The target was a DUF4440 domain-containing protein from Caenorhabditis, possibly a single domain of it.

Target sequence: MSKEEFQKIHDEMRALKTAGKHDEFAKKFAAKDAIFMGPLHDPCNAADAAKLAGSEKMAALVKSDFNVKIDDITQLGDVVIERCTITAKLPTGDKTGWSLAVWVKEGGAWKIRNSCTTFKAPIPQQ

Starting antibody Fv, numbered sequentially along each chain: VH: EVQLVQSGAEVKKPGESLKISCKGSGYTFTNYFIGWVRQMPGKGLEWMGVINPEQSKTRYSPSFQGQVTISADKSISTAYLQWSSLKASDTAMYYCARSPETEEALLGIFGMDVWGKGTTVTVSS VL: QSVLTQPPSASGTPGQRVTISCSGSSSNIGNNYVYWYQQLPGTAPKLFIYRNNKRPSGVPDRFSGSKSGTSASLAISGLRSEDEADYYCAASDSKVLILVFGTGTKVTVL

Backbone model:
Amino acid sequence: MSKEEFQKIHDEMRALKTAGKHDEFAKKFAAKDAIFMGPLHDPCNAADAAKLAGSEKMAALVKSDFNVKIDDITQLGDVVIERCTITAKLPTGDKTGWSLAVWVKEGGAWKIRNSCTTFKAPIPQQ
Amino acid sequence: EVQLVQSGAEVKKPGESLKISCKGSGYTFTNYFIGWVRQMPGKGLEWMGVINPEQSKTRYSPSFQGQVTISADKSISTAYLQWSSLKASDTAMYYCARSPETEEALLGIFGMDVWGKGTTVTVSS
Amino acid sequence: QSVLTQPPSASGTPGQRVTISCSGSSSNIGNNYVYWYQQLPGTAPKLFIYRNNKRPSGVPDRFSGSKSGTSASLAISGLRSEDEADYYCAASDSKVLILVFGTGTKVTVL
Repeated sequence: MSKEEFQKIHDEMRALKTAGKHDEFAKKFAAKDAIFMGPLHDPCNAADAAKLAGSEKMAALVKSDFNVKIDDITQLGDVVIERCTITAKLPTGDKTGWSLAVWVKEGGAWKIRNSCTTFKAPIPQQ
Repeated sequence: EVQLVQSGAEVKKPGESLKISCKGSGYTFTNYFIGWVRQMPGKGLEWMGVINPEQSKTRYSPSFQGQVTISADKSISTAYLQWSSLKASDTAMYYCARSPETEEALLGIFGMDVWGKGTTVTVSS
Repeated sequence: QSVLTQPPSASGTPGQRVTISCSGSSSNIGNNYVYWYQQLPGTAPKLFIYRNNKRPSGVPDRFSGSKSGTSASLAISGLRSEDEADYYCAASDSKVLILVFGTGTKVTVL
């Protein structure tokens, strides 16, 4: 599995997110027992992640210009470990973050089994 | 000690320009947003806008968009609020305050934890 | 664009509990953290409550905040004369990506 093949997957993922098709995103790309971790929420399943992504709370963030760059792909049989750099253009400035994703094959398709996303933030000073 | 030191009181005439300042000390200036708040005499607090000093990125309340300019010079840890042409209705107290940049900032602009003492601006003919 | 609505005044005698409401919408209080500020006469506002119910260091524990749905509340238990001030709630509004303040409540100690 090449970076080019995974980039096509990310392009599809981006298209569904941009179209607001969060349920279709989860159905196509989330593994059966997938858990999504990140800032702003407790670890959650695919259905709850889709619901959150479509919420009024997340609307401004979801509309933001996100760029995902694949930094590394390691394939171990039917498991892929993927590390990405994320750049979000927000009204208050650009944010840089990273994700780590574990992909598995289900029914011949690559699906996210686990993901964790974080963004750089300075430690508050007192 | 974390401080925001604002420039002194201003007495101006309508049509004049003005630039007031807010200097941060005792912390890493570019780790925080700087917001500006207007308080007209006897009235409540009005959020005017915010700047990310690291990137010079600004966000204005719709009520103040095009009415003022918010800027910063991070090399001297200073934010500014500027009018090109003052009106009598600009008579007010103006506060600067810092907002932490945290992961929750992905959702919006958070409240302000340290405030300057304010700059009184009086505009009269 | 919405303003957060507060009662214009509240009063109590020393030792009483005073509660200040703050009413907003789903795009601000409903989805975002609520902050409360105290403004003593002639001074700058000071942060008293953040993240709905947390107090910064130095704020007395007789001040407490809460949030339910699209409304928030500041409670002052054991009211003291030094609590006489204006109180403002604030929250981000996700729809317009700004911070909005409440209309303010003047607390009087009788």

Every structure and outcome here came from computation, and no affinity was measured.

The first design combined heavy F33Y and K57Q, and its predicted affinity was far lower than that of the start. Heavy Phe33 in CDR-H1 had rested against target Thr92, and heavy Lys57 in CDR-H2 against Thr92 and Gly93. The variant could not be placed reliably on the target, so neither mutation could be singled out. The start remained the running best.

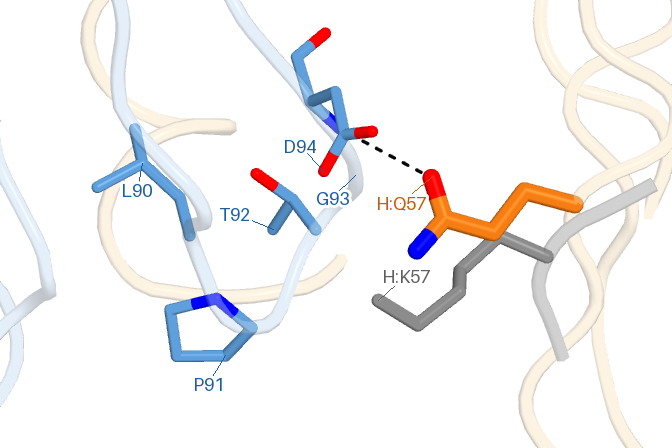
Heavy K57Q beside target residues Leu90 to Asp94, with the old side chain gray, the new one orange and the target's residues blue. Throughout, dashed lines are the polar contacts of just the one model drawn; some don't hold up in repeat predictions, and the text doesn't count them.

Heavy E101Y and L106Y, both in CDR-H3, were predicted to weaken binding. Heavy Glu101 had formed a salt bridge with target Lys95 and touched Pro122, while heavy Leu106 had nestled among target Leu40, Leu61, Lys95 and Phe119. The lost charge or the added bulk could have been responsible, but the new pose was too uncertain to tell.

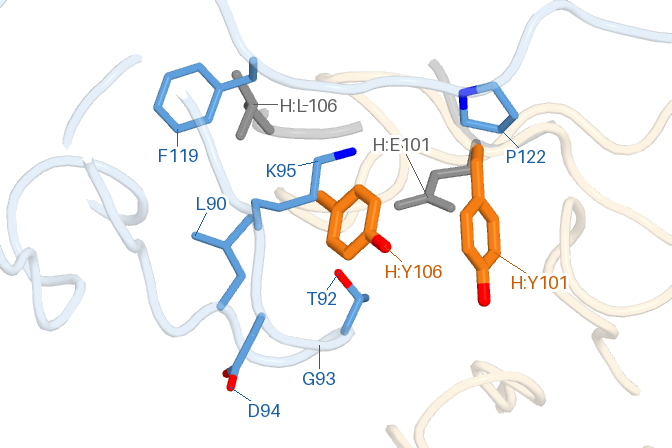
Heavy L106Y and E101Y, laid onto the earlier pose, near target Lys95, Phe119 and Pro122.

Pairing heavy N31D with light S94N also lowered predicted affinity. Heavy Asn31 had leaned on target Pro122, and light Ser94 in CDR-L3 had only grazed target Glu56 and Lys57. No dependable pose emerged to explain the decline, and the start still stood.

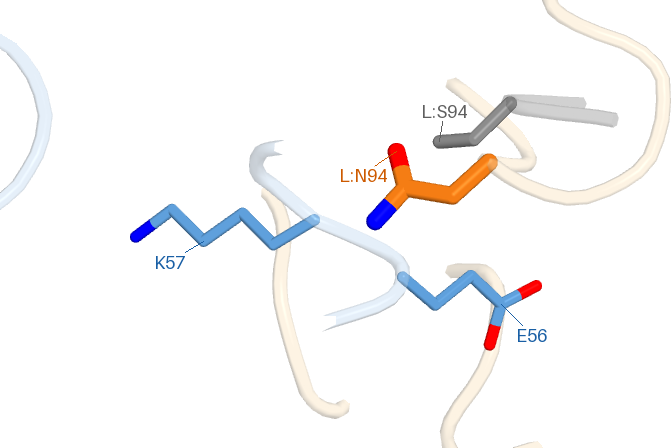
Light S94N near target Glu56 and Lys57.

Light L97Y, in CDR-L3, was predicted to strengthen binding. The leucine had lain against target Ala60 and Pro91, whereas the tyrosine lay against Pro91 and Thr92 and hydrogen-bonded to Thr92. A broad ring with a polar tip plausibly suited this proline and threonine pair. The design became the running best.

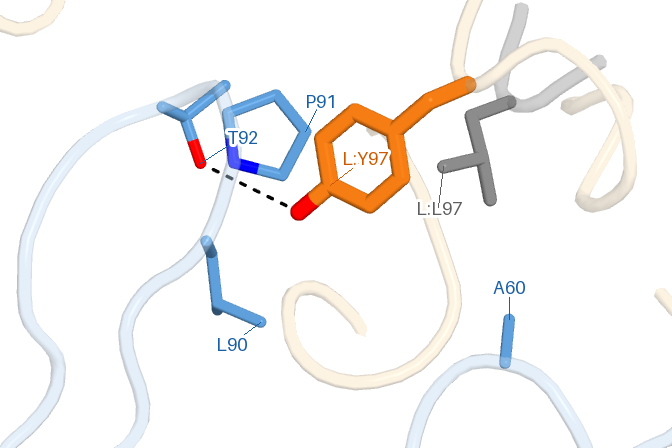
Light L97Y with target Ala60, Leu90, Pro91 and Thr92.

Heavy R59T left predicted affinity about where it was. Both arginine and threonine at this CDR-H2 position merely brushed target Pro91 and Thr92, suggesting that the long, charged side chain had contributed little. The mutation was not kept.

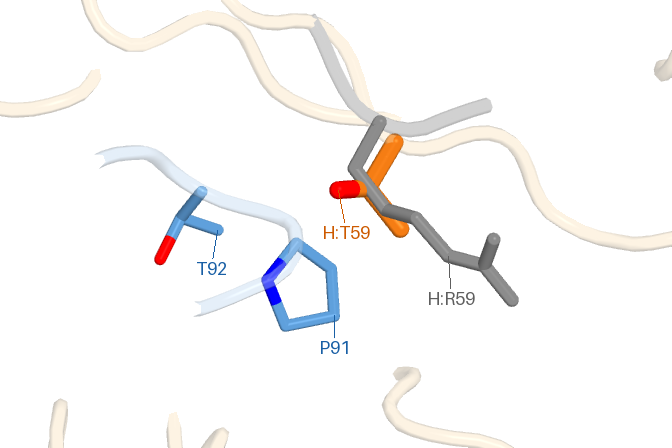
Heavy R59T near target Pro91 and Thr92.

With heavy N52R, predicted binding was again essentially unchanged. The asparagine in CDR-H2 had hydrogen-bonded to the backbone of target Thr92, and the longer arginine reached the backbone of Asp94 instead. Heavy Tyr27 also gained contact with target Gln125, and heavy Lys57 with target Pro91. One backbone bond seemed to substitute for another, and the running best kept its asparagine.

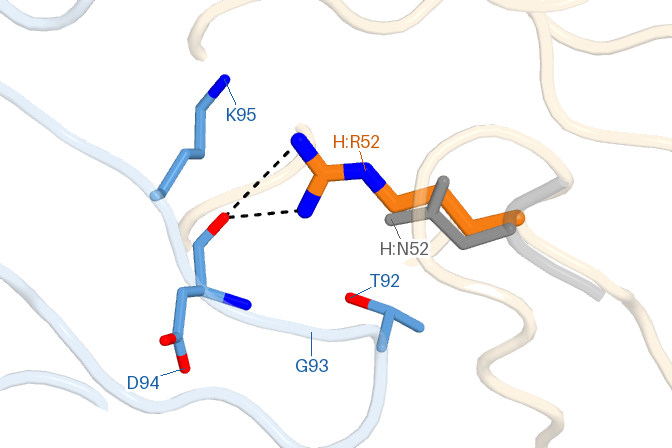
Heavy N52R alongside target Thr92, Gly93, Asp94 and Lys95.

Heavy Y27F together with N52S was predicted to weaken binding. Heavy residue 27 skimmed target Gln125 with or without its hydroxyl, but heavy Ser52 lost the hydrogen bond to target Thr92. Serine was probably too short to reach the backbone as asparagine and arginine had, although it was not tested alone. Both mutations were dropped.

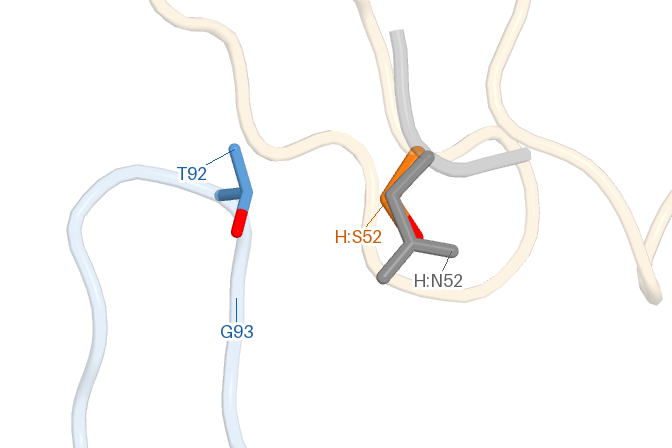
Heavy N52S near target Thr92 and Gly93.

Predicted affinity rose with heavy L107V and light N31S. The valine in CDR-H3 kept the leucine's contacts with target Leu40 and Lys57 and added Met58, while the serine in CDR-L1 stayed against target Lys57. Heavy Glu103 also settled against target Leu40. Smaller side chains may have allowed a closer fit, though the credit could not be divided. Both mutations entered the running best.

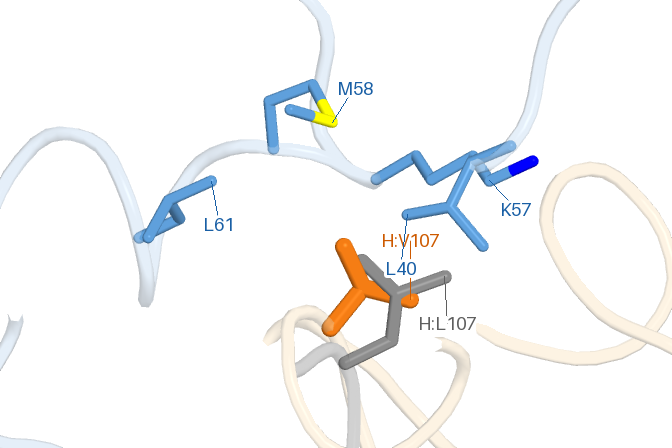
Heavy L107V among target Leu40, Lys57, Met58 and Leu61.

Heavy E103Q made no appreciable difference to predicted binding. The glutamine in CDR-H3 traded contact with target Leu40 for Pro39 and Phe119, and hydrogen-bonded to the Phe119 backbone. Heavy Lys57 also picked up target Pro91. The negative charge appeared dispensable, but the new contacts brought no advantage, so the glutamate stayed.

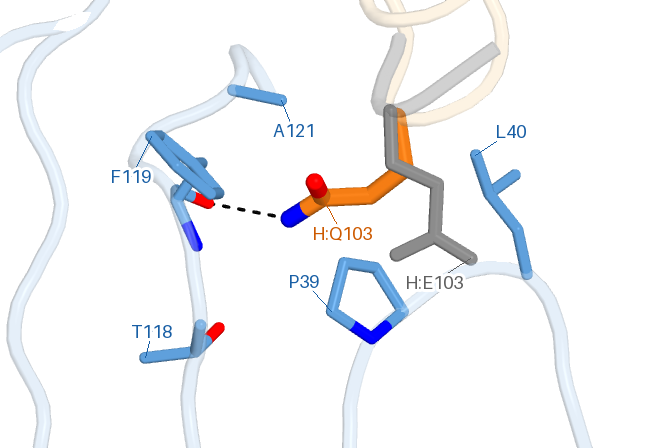
Heavy E103Q with target Pro39, Leu40, Thr118, Phe119 and Ala121.

For heavy E103V with light S31R, predicted affinity was lower. The valine moved from target Leu40 to Pro39 and Phe119, without the hydrogen bond glutamine had made, and heavy Leu106 lost a contact with target Pro39. The arginine touched target Glu56 and Lys57 and bonded to the Glu56 backbone. Removing a polar group or placing a positive charge beside that lysine might have been costly. Neither mutation was retained.

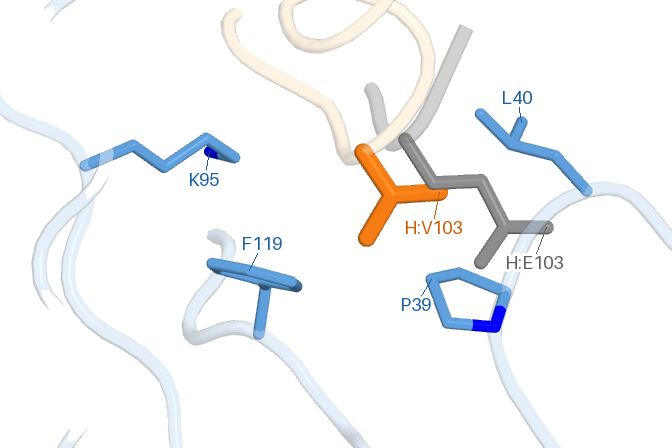
Heavy E103V with target Pro39, Leu40, Lys95 and Phe119.

Heavy E101D and F110D, both in CDR-H3, were predicted to strengthen binding. The shorter acid at heavy 101 preserved the salt bridge to target Lys95 and the contact with Pro122. Heavy residue 110 had no consistent contact with the target before or after. The contacts therefore did not explain the gain, but the pair joined the running best.

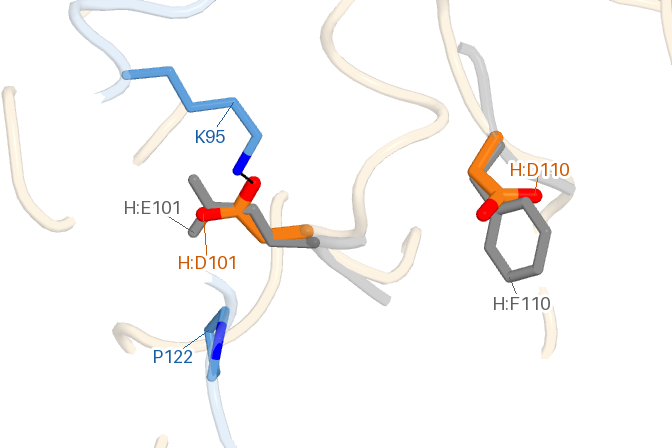
Heavy E101D and F110D, shown with target Lys95 and Pro122.

Heavy F33L lowered predicted affinity and was set aside. The leucine still touched target Thr92, as the phenylalanine had. Perhaps a flat aromatic ring covered the threonine or supported the neighbouring antibody loops better than a branched side chain could.

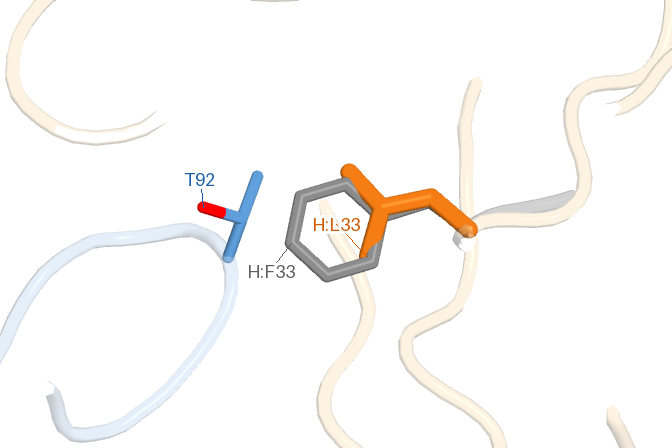
Heavy F33L beside target Thr92.

Heavy D101G was predicted to weaken binding sharply. Glycine gave up both the salt bridge to target Lys95 and the contact with Pro122. Elsewhere, heavy Arg59 lost contact with target Pro91, heavy Leu106 lost target Leu61, and light Tyr97 lost its hydrogen bond to target Thr92. This single mutation suggested that the acid anchored CDR-H3, though glycine's flexibility may have added to the damage. The aspartate stayed.

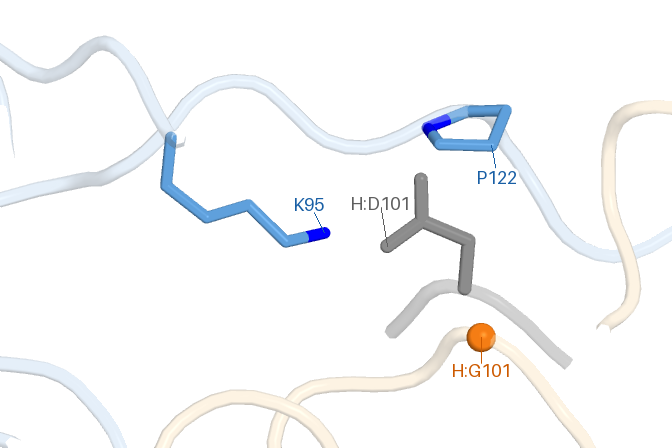
Heavy D101G near target Lys95 and Pro122.

With heavy V50I and T102S, predicted affinity was higher. Residue 50 in CDR-H2 only grazed target Thr92 in either form, and the serine in CDR-H3 gave up the threonine's faint contacts with target Lys95 and Ala121. Heavy Leu106 lost target Leu61, and light Tyr97 lost its hydrogen bond to target Thr92. These contacts offered no reason for the improvement. The design became the running best, suggesting that neither lost interaction was essential.

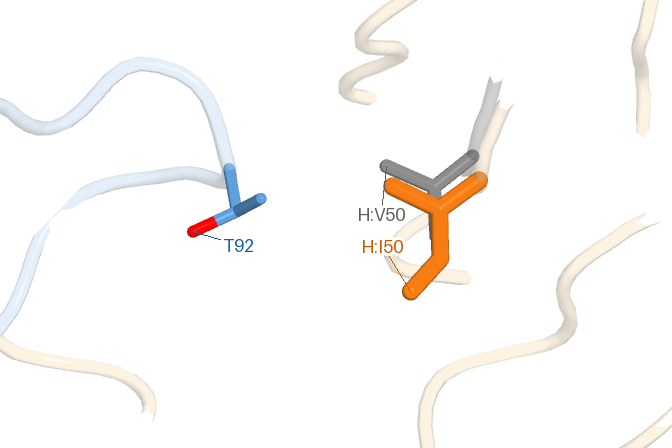
Heavy V50I near target Thr92.

Heavy V107D combined with light S31Y gave much lower predicted affinity. The aspartate kept only target Leu40, losing Lys57 and Met58, while the tyrosine lay against target Glu56 and Lys57 and hydrogen-bonded to Glu56. A charge in a largely hydrophobic patch was a likely cost, although this was also the second unfavorable pair with a bulky residue at light 31. Both mutations were discarded.

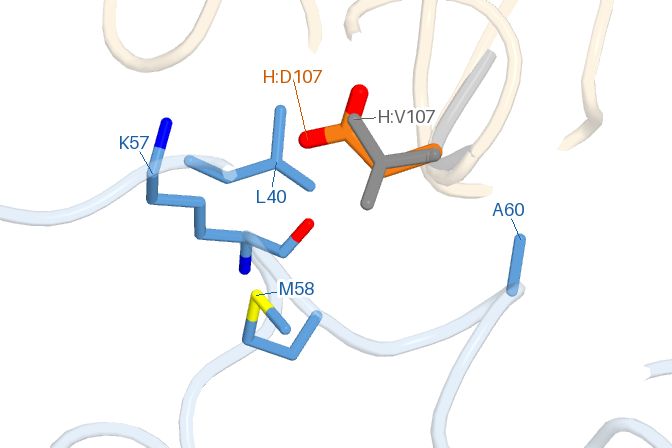
Heavy V107D among target Leu40, Lys57, Met58 and Ala60.

Heavy Y32F with L106T was also predicted to weaken binding greatly. Without its hydroxyl, residue 32 in CDR-H1 lost its hydrogen bond to the backbone of target Gln125 and rested on Pro122. The threonine touched only target Leu40, where leucine had met Pro39, Lys95 and Phe119. The pose shifted, bringing heavy Ile109 against target Thr92 and parting heavy Tyr27, Thr28 and Arg98 from target Gln125. Either mutation could have unseated the antibody, and neither was kept.

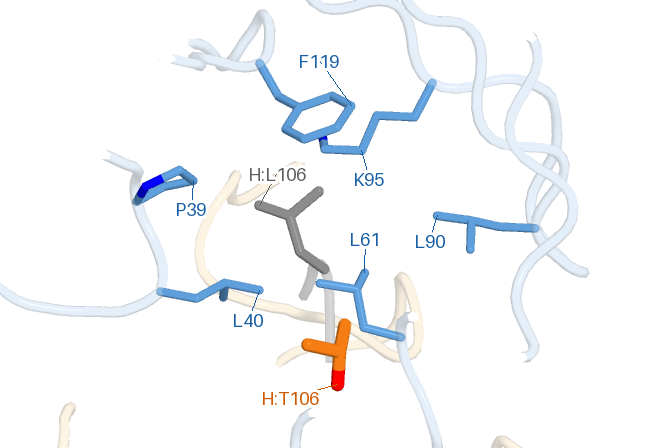
Heavy L106T with target Pro39, Leu40, Leu61, Leu90, Lys95 and Phe119.

Heavy F33Y on its own left predicted affinity roughly unchanged and was not adopted. The tyrosine only brushed target Thr92 and Lys95, yet was tolerated where leucine had not been, consistent with a preference for a ring. This cast suspicion on heavy K57Q, or the combination, in the first design, although the background had since changed.

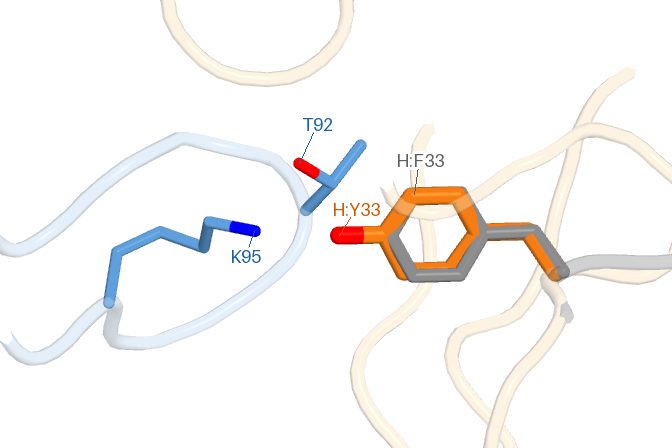
Heavy F33Y near target Thr92 and Lys95.

The best design overall carried heavy V50I, E101D, T102S, L107V and F110D, with light N31S and L97Y. Its modelled interface was confident, and its predicted affinity was far higher than that of the start.

Final sequence: VH: EVQLVQSGAEVKKPGESLKISCKGSGYTFTNYFIGWVRQMPGKGLEWMGIINPEQSKTRYSPSFQGQVTISADKSISTAYLQWSSLKASDTAMYYCARSPDSEEALVGIDGMDVWGKGTTVTVSS VL: QSVLTQPPSASGTPGQRVTISCSGSSSNIGSNYVYWYQQLPGTAPKLFIYRNNKRPSGVPDRFSGSKSGTSASLAISGLRSEDEADYYCAASDSKVYILVFGTGTKVTVL

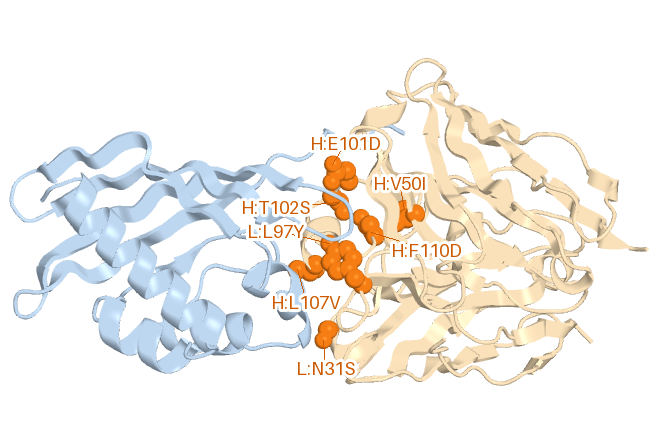
The whole final complex, with the target pale blue, the antibody pale orange and the side chains that differ from the start as orange spheres.

So what did this target want from a binder? The predictions favored an acid at heavy 101, paired with target Lys95, and modestly sized hydrophobic residues nearby: leucine at heavy 106 against target Pro39, Lys95 and Phe119, and valine at heavy 107 against target Leu40, Lys57 and Met58. Around the target loop from Pro91 to Asp94, they favored aromatic rings at light 97 and heavy 33, and a side chain at heavy 52 able to hydrogen-bond to the backbone.

The best design also held that loop with heavy Gln55 and Lys57, bonded to target Gln125 through heavy Thr28, Tyr32 and Arg98, and set a small serine at light 31 against target Lys57. Heavy 59 accepted threonine, and heavy 103 accepted glutamine.

The predictions argued most directly against glycine at heavy 101 and leucine at heavy 33. With less certainty, because the mutations came in pairs, they disfavored a charge at heavy 107, tyrosine or threonine at heavy 106, bulk at light 31, and losing the lysine at heavy 57 or the hydroxyl at heavy 32. A new hydrogen bond did not by itself ensure higher predicted affinity.